# Redesigning an antibody Fv against a DUF2795 domain

The binder covers a patch formed by two helices, the loop between them and a second loop near the C-terminus. The target is a DUF2795 domain-containing protein from the Terrabacteria group. All structures and binding effects described here are computed predictions, not experimental results.

Target sequence: MIMKQMWDKETQTHLREHMRWPATGKAILEACNLMAHVPEADRTRAKQKLNPTKTYRSVDDAMADLNR

Starting Fv: VH: QVQLVQSGAEVKKPGASVKVSCKASGYTSTSQSISWVRQAPGQGIEWMGWINLSPGFKNYAQKVQGRVTMTTDRSTSTAYMDLRSLRSDDTAVYYCARDRNIYDSSGDQDYYMDVWGQGTTVTVSS VL: DVVMTQSPLSLPVTLGQPASISCRSSQSLLYENGNTYLNWFQQRPGQSPRRLIYKVSNRDSGVPDRFSGSGSGTDFTLKISRVEAEDVGFYYCMQTSDGHDTFGGGTKVEIK

Predicted structure:
Amino acid sequence: MIMKQMWDKETQTHLREHMRWPATGKAILEACNLMAHVPEADRTRAKQKLNPTKTYRSVDDAMADLNR
Amino acid sequence: QVQLVQSGAEVKKPGASVKVSCKASGYTSTSQSISWVRQAPGQGIEWMGWINLSPGFKNYAQKVQGRVTMTTDRSTSTAYMDLRSLRSDDTAVYYCARDRNIYDSSGDQDYYMDVWGQGTTVTVSS
Amino acid sequence: DVVMTQSPLSLPVTLGQPASISCRSSQSLLYENGNTYLNWFQQRPGQSPRRLIYKVSNRDSGVPDRFSGSGSGTDFTLKISRVEAEDVGFYYCMQTSDGHDTFGGGTKVEIK
Repeated sequence: MIMKQMWDKETQTHLREHMRWPATGKAILEACNLMAHVPEADRTRAKQKLNPTKTYRSVDDAMADLNR
Repeated sequence: QVQLVQSGAEVKKPGASVKVSCKASGYTSTSQSISWVRQAPGQGIEWMGWINLSPGFKNYAQKVQGRVTMTTDRSTSTAYMDLRSLRSDDTAVYYCARDRNIYDSSGDQDYYMDVWGQGTTVTVSS
Repeated sequence: DVVMTQSPLSLPVTLGQPASISCRSSQSLLYENGNTYLNWFQQRPGQSPRRLIYKVSNRDSGVPDRFSGSGSGTDFTLKISRVEAEDVGFYYCMQTSDGHDTFGGGTKVEIK
């Protein structure tokens, strides 16, 4: 079963443009809470997959954990 | 020219909270970010965290995690730093400074901390 | 967090002589894009900090050319080729290559 890739392109663009990188998983999760277009299912999956204390170097680095 | 103007000095008792403001003017980009640092008397500089003016993404230094809240008001181009449960060792001058512009294709942080506010003295004493 | 260690803590210098300040990081400051985000700040007595150098060796506008920065990886140096009276104050290195910025402990430059 193939899981839908997170995040959609709009979310990725907002994270690249507005998040300061490197960022902790906590900062990324809080940023997602500020973006109204992010589906609740995506927020729940990110909370389950990201490590809040881990430092992620980029959007792509975080997406590797999300889509594992 | 970019300017950062901070709110005035504060005297607080242990256990209280303080909210320092930092008004930005002269910005040409909506993605501008603000860092907060502090400097205790006779001490070095300690980074406290970062917030962008819009959409309000933020990250906090571990030493102040749980006690600090950073917010923004886009309509006034103002950043706020709220520090709670004050202790005597929170006595410091608090500065805001221009942070990275993540939009900038140079990605080079040429504007990182190149502009500083005048500082806000917070004294915590019983 | 990345620890930044400066030396010396106090640097008395004779006017017109060179000064050198060392900064060492607990890990490489090389960022994924090939840049090294190591900055130097000057704080004159009673003033806000002022950025002097960014990305190891780039002088900010209005910074005299007697100030220079060098280094790579974990070892960095700020040099003042000929110290002037206006150079008295504190100097800080700072890294912004990870999620949390950290400053060195500072070096006090004073005229002896």

Binder residues carry H: for the heavy chain or L: for the light chain, while target residues have no prefix. Numbering runs sequentially along each chain.

At the start, H:Phe57 lies against Leu15, His18, Met19, Ala31, Leu34 and Met35, a largely hydrophobic surface. H:Trp50 rests on Met19 and Arg20, and H:Asp99 and L:Asp101 form salt bridges with Arg20. Each step is made from, and compared with, the best design so far.

## The rim around Glu17 and Arg57

Step 1, H:Tyr103Arg/L:Glu32Asp/L:Asp98Asn, leaves the predicted affinity about the same. H:Tyr103 packs against Glu17, whereas the arginine finds no lasting partner. L:Asp32 turns a marginal contact with Arg57 into a salt bridge, and L:Asn98, replacing a residue that grazes Pro22, hydrogen-bonds to Thr55 through its backbone. Gains and losses may cancel, and the starting design stays.

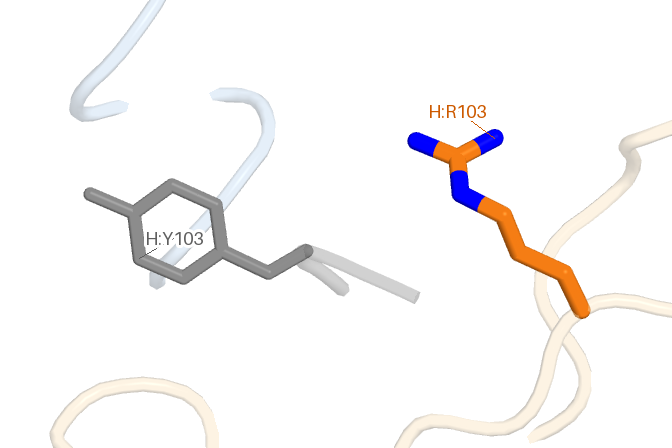
H:Tyr103Arg with the old binder laid onto the new pose and no target residue near enough to draw; close-ups show old side chains in gray, new ones in orange and target residues in blue. Only one of the repeated predictions is pictured each time, with dashes for its possible hydrogen bonds; the discussion ignores those that don't recur across predictions.

In step 2, H:Ser31Asn ranks level with the start. The serine only brushes His18, while the longer amide hydrogen-bonds to it and to the Glu17 backbone. Contacts with Arg20 and Arg57 also appear elsewhere. New hydrogen bonds may do little more than replace bonds to water, and the substitution is not kept.

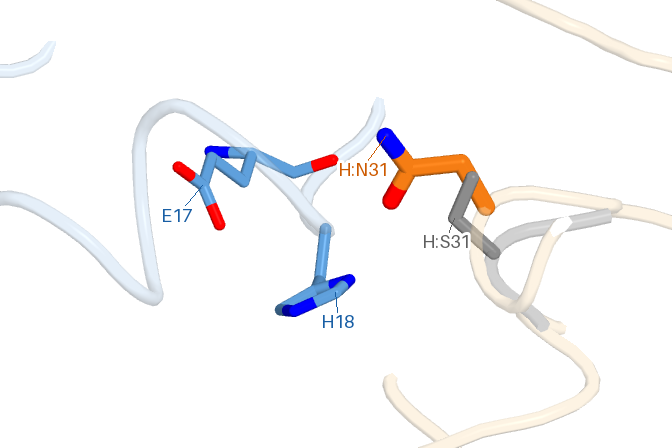
H:Ser31Asn beside Glu17 and His18.

## CDR-H2 and the helical face

H:Phe57Tyr/H:Tyr112Asn/L:Gly99Ser, in step 3, gives a far poorer predicted binder. The original H:Tyr112 is only loosely near Arg20, and L:Gly99 near Pro22 and Thr55. The variant cannot be placed reliably, so its contacts are unknown. A hydroxyl pushed into the hydrophobic site of H:Phe57 is a plausible cause, but the other substitutions may contribute.

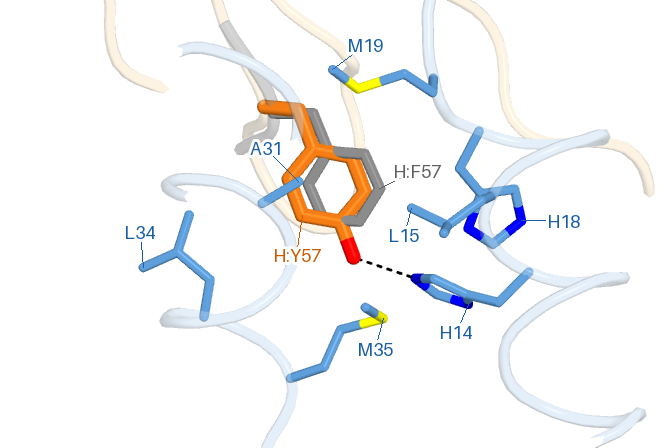
H:Phe57Tyr with His14, Leu15, His18, Met19, Ala31, Leu34 and Met35.

Step 4 tries H:Ser54Gln, and the modelled interaction is essentially unchanged. Both side chains hardly reach His18, so a longer polar group appears to add nothing. The serine stays.

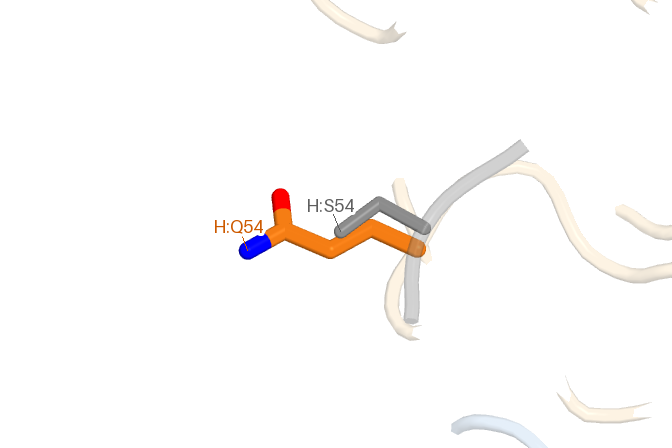
H:Ser54Gln, with no target residue close enough to draw.

With H:Asn52Thr in step 5, predicted affinity decreases. The asparagine hydrogen-bonds to the His18 backbone, a bond that the shorter, branched threonine may be unable to make. This remains an inference, because the variant's position on the target is uncertain.

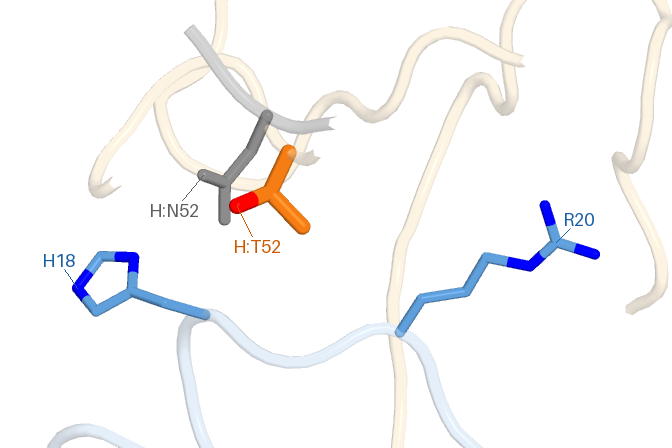
H:Asn52Thr near His18 and Arg20.

Step 6 introduces H:Thr30Asn/H:Ser54Tyr/H:Pro55Met, and the modelled interaction gets much stronger. Position 30, previously without a stable contact, now hydrogen-bonds to His18 through its backbone. H:Tyr54 packs against His18, which the serine scarcely met, and H:Met55 covers both His14 and His18, where proline reached only His18. H:Phe57 also gains His14, H:Asn101 meets Arg20, and L:Tyr31 bonds to the Arg57 backbone.

Larger side chains probably bury the histidine rings more fully, although this step cannot divide the credit. All three substitutions are carried forward.

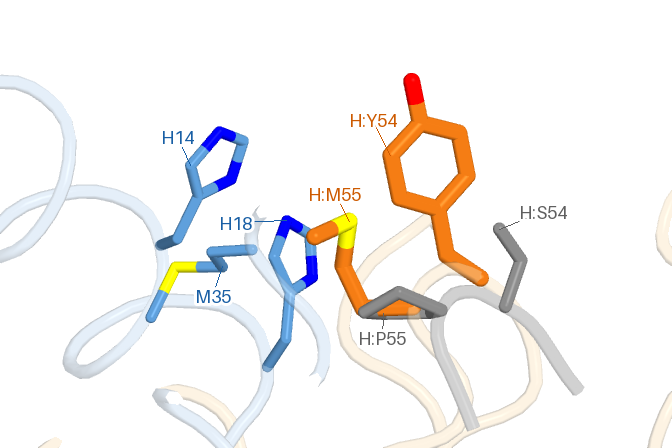
H:Pro55Met and H:Ser54Tyr with His14, His18 and Met35.

## The light chain and the histidine patch

L:Val56Ala ranks better in step 7 and joins the best design so far. Neither residue at this CDR-L2 position holds a contact with the target. L:Tyr31 even loses its Pro22 packing and its bond to the Arg57 backbone, and L:Glu32 stops packing on Arg57. The contacts do not explain the gain.

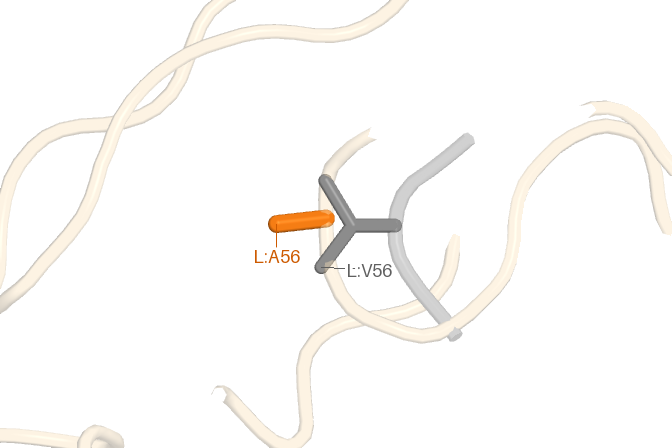
L:Val56Ala, with no target residue within drawing range.

Step 8 is the reversion H:Met55Pro, and predicted affinity decreases sharply. Proline keeps His18 but gives up His14. The backbone bond to His18 passes from H:Asn30 to H:Tyr54, and H:Asp99 packs less against Arg20. This isolates the methionine as important in the current design, probably because its long, flexible side chain spans both histidines. It is retained.

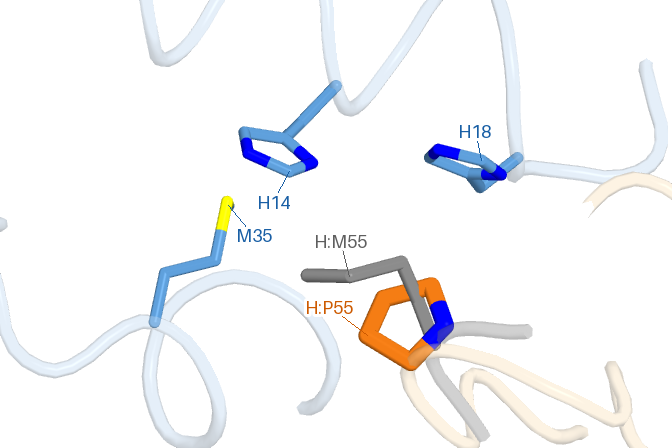
H:Met55Pro with His14, His18 and Met35.

## Around Arg57 and Arg20

In step 9, L:Tyr31Glu makes no appreciable difference to the ranking. Aromatic packing on Arg57 is exchanged for a salt bridge, apparently an even trade, so the tyrosine stays.

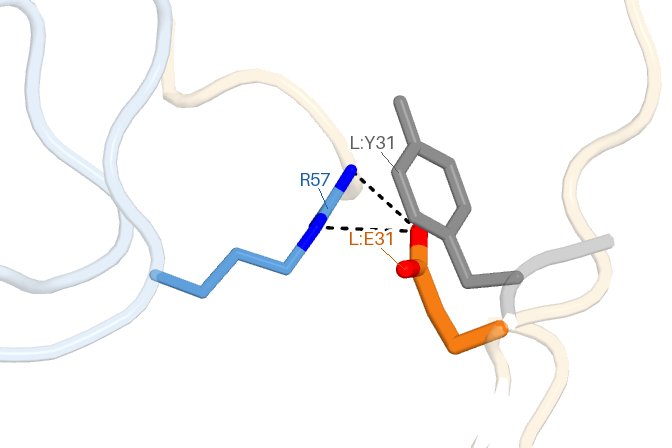
L:Tyr31Glu beside Arg57.

The modelled interaction gets weaker with H:Asn52Asp/H:Asp99Gly/L:Gly99Ser in step 10. H:Asp52 still packs on His18 and hydrogen-bonds to it, though no longer to its backbone. H:Gly99 loses both the packing and the salt bridge with Arg20. L:Ser99 touches Ala23 in place of the glycine's backbone bond to Arg20, and L:Asp98 lets go of Thr55. New contacts with Met35 and Arg16 do not compensate. Stripping partners from Arg20 is a likely cause, though no substitution is isolated.

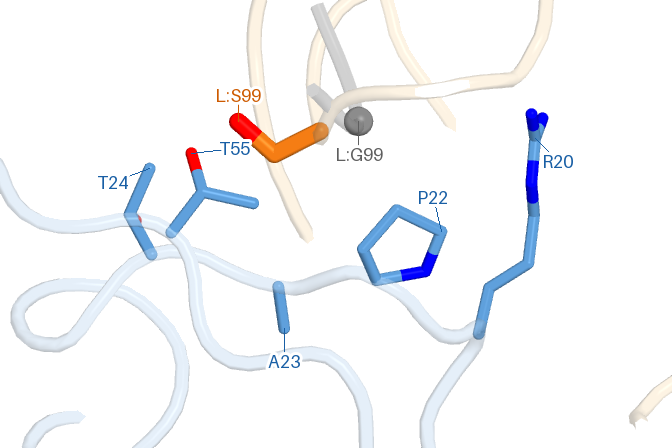
L:Gly99Ser with Arg20, Pro22, Ala23, Thr24 and Thr55.

Step 11, L:Tyr31Asp, yields a better predicted binder and is carried forward. Like tyrosine, the aspartate packs against Arg57, with no salt bridge. Elsewhere, H:Asn101 gains a hydrogen bond to the Met19 backbone and L:Tyr37 meets Pro22. Since glutamate brought no gain here, charge alone is an unlikely explanation. The shorter side chain may let neighbouring loops settle against the target.

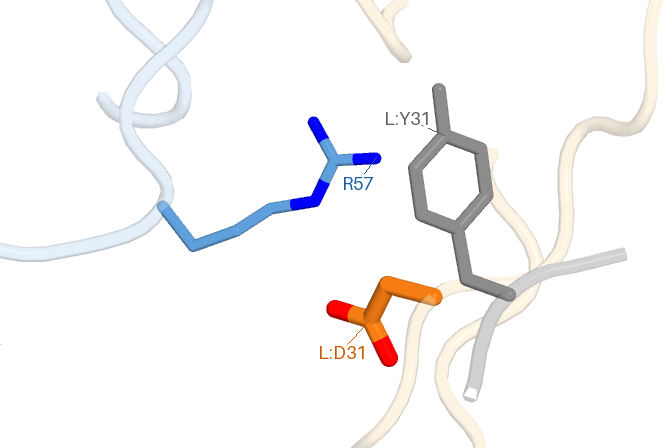
L:Tyr31Asp beside Arg57.

## The heavy chain along Arg16 to Arg20

H:Ser31Asn/H:Trp50Met/H:Tyr54His ranks far worse in step 12. H:Ser31 by now bonds to the Glu17 backbone, whereas the asparagine only skims Glu17 and His18. H:Met50 keeps Arg20 but loses Met19, H:His54 still packs on His18, and H:Asn101 loses its Met19 bond. H:Ser31Asn was neutral on the starting design, so removing the broad tryptophan ring is a reasonable suspect, though an unproven one.

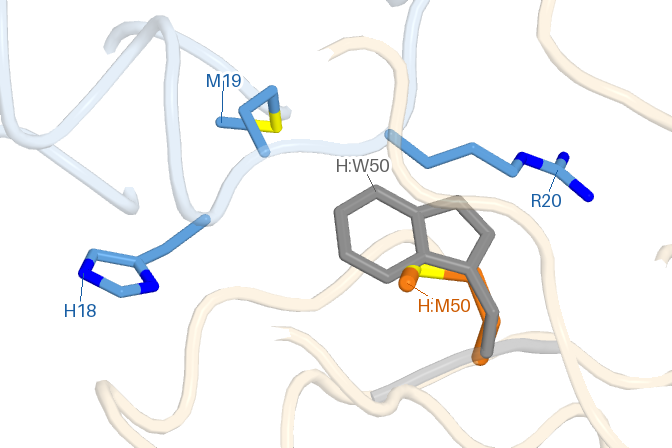
H:Trp50Met with His18, Met19 and Arg20.

Predicted affinity decreases in step 13, with H:Asp99Glu. Glutamate preserves the packing and salt bridge with Arg20, but its surroundings change. H:Tyr111 gains packing on Arg20 as H:Tyr112 loses it, H:Asn101 releases Met19, and H:Tyr103 no longer packs on Arg16. The extra methylene seems to disturb CDR-H3, suggesting that length matters as well as charge.

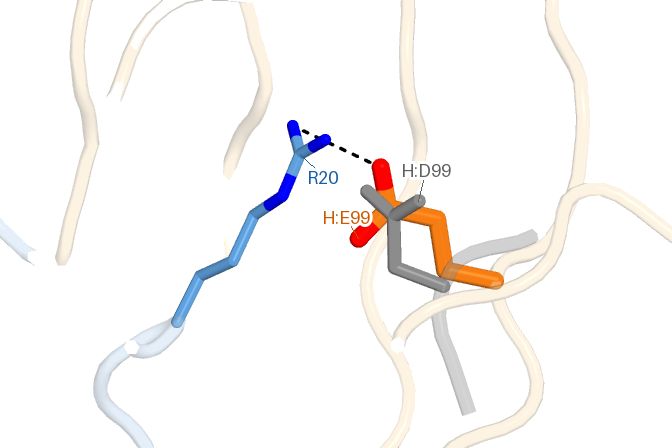
H:Asp99Glu beside Arg20.

Step 14 makes H:Tyr103Asp, with no clear change in predicted affinity. The tyrosine packs on and hydrogen-bonds to Arg16. The aspartate forms a salt bridge with Arg16, bonds to the backbones of Arg16 and Val59, and also touches Trp21 and Ser58. H:Asn101 shifts its bond from Met19 to Trp21, and H:Ile102 reaches Glu17. The cost of removing water from a charged group may offset these additions. The tyrosine is kept.

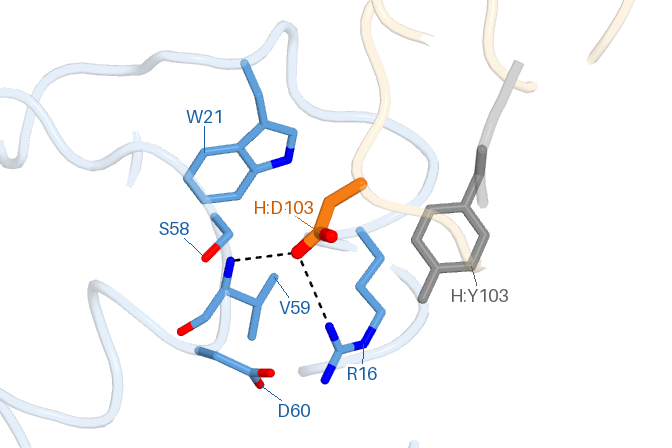
H:Tyr103Asp with Arg16, Trp21, Ser58, Val59 and Asp60, the old binder laid onto the new pose.

## Neighbours of His18, Arg20 and Arg57

In step 15, H:Ser35Asn/H:Tyr54Asn/L:Asp31Gly ranks about equally and is not adopted. H:Asn35 hydrogen-bonds to Arg20, which serine hardly reaches. H:Asn54 maintains the packing on His18, while L:Gly31 loses Arg57. A bond to His18 is lost at H:Asn30 and gained at H:Ser31, and H:Met55 reaches Met35. Opposing effects may be hidden here, but an aromatic ring at position 54 does not appear indispensable.

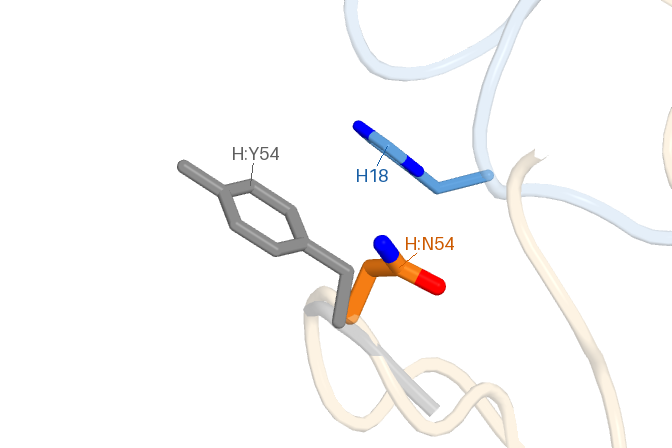
H:Tyr54Asn beside His18.

Step 16, H:Tyr54Asn/L:Asp31Glu/L:Asp101Asn, produces a poorer predicted binder. H:Asn54 again packs on His18, and L:Glu31 replaces packing on Arg57 with a salt bridge. L:Asn101 reduces the salt bridge with Arg20 to a hydrogen bond. L:Gly99 gains a backbone bond to Arg20, while L:Tyr37 leaves Pro22. Losing a charge beside Arg20 could be responsible, but so could giving up L:Asp31, which outperformed tyrosine where glutamate did not.

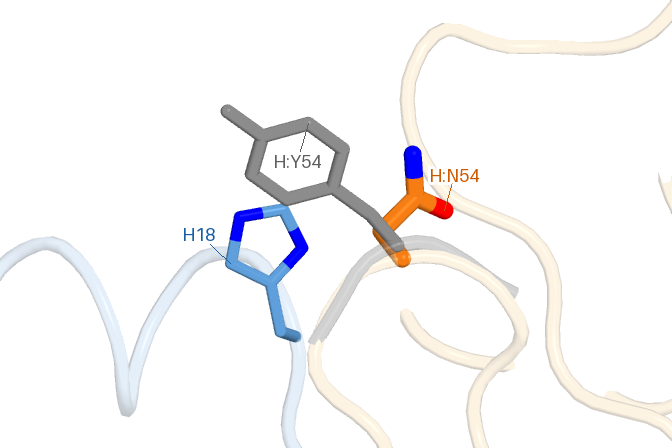
H:Tyr54Asn shown with the target's His18.

With H:Asn30His in step 17, the modelled interaction holds steady. Histidine keeps the backbone bond to His18 and adds packing against it, while H:Asn101 loses its Met19 bond. A bond made through the main chain may explain why either side chain serves. The asparagine stays.

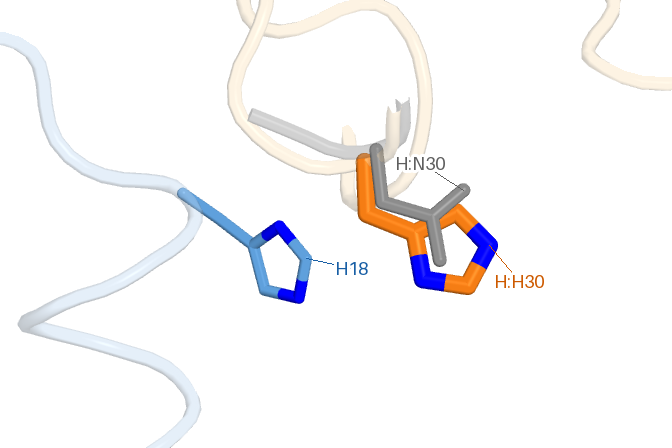
H:Asn30His beside His18.

## What this surface wants from a binder

The best design overall comes from step 11 and carries H:Thr30Asn/H:Ser54Tyr/H:Pro55Met/L:Val56Ala/L:Tyr31Asp. It is a far better predicted binder than the start, with a confidently modelled interface.

Final Fv: VH: QVQLVQSGAEVKKPGASVKVSCKASGYTSNSQSISWVRQAPGQGIEWMGWINLYMGFKNYAQKVQGRVTMTTDRSTSTAYMDLRSLRSDDTAVYYCARDRNIYDSSGDQDYYMDVWGQGTTVTVSS VL: DVVMTQSPLSLPVTLGQPASISCRSSQSLLDENGNTYLNWFQQRPGQSPRRLIYKASNRDSGVPDRFSGSGSGTDFTLKISRVEAEDVGFYYCMQTSDGHDTFGGGTKVEIK

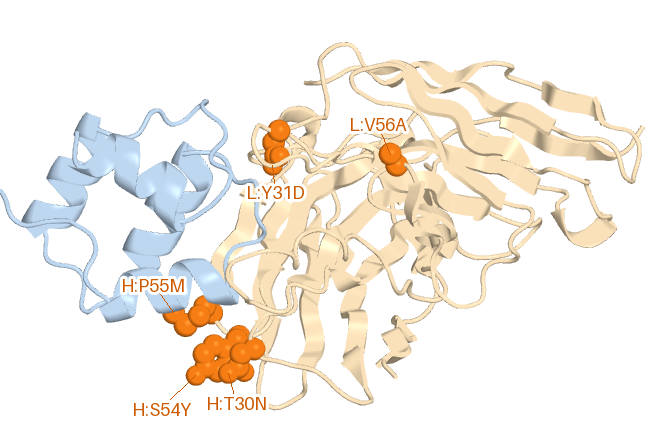
The whole final complex, with the target in pale blue, the binder in pale orange and side chains that differ from the start as orange spheres.

On the helical face, the predictions favor broad nonpolar coverage. H:Met55 across His14 and His18 has the clearest support, and H:Asn52 supplies an amide for the His18 backbone. H:Phe57 on the hydrophobic patch and H:Trp50 over Met19 and Arg20 look worth preserving, although both were changed only in combinations.

Around Arg20, the predictions favor short acidic side chains: H:Asp99 and, less certainly, L:Asp101. Near Arg57 they prefer aspartate at L:31, and away from the contact surface, alanine at L:56 for reasons that remain unclear. Positions H:30, H:54 and H:103 appear more tolerant.

The changes to avoid in these models are proline at H:55, threonine at H:52, glutamate at H:99, and probably any loss of negative charge beside Arg20. Extra hydrogen bonds and salt bridges at the rim often leave predicted affinity unchanged, so they are not by themselves a sign of a better design.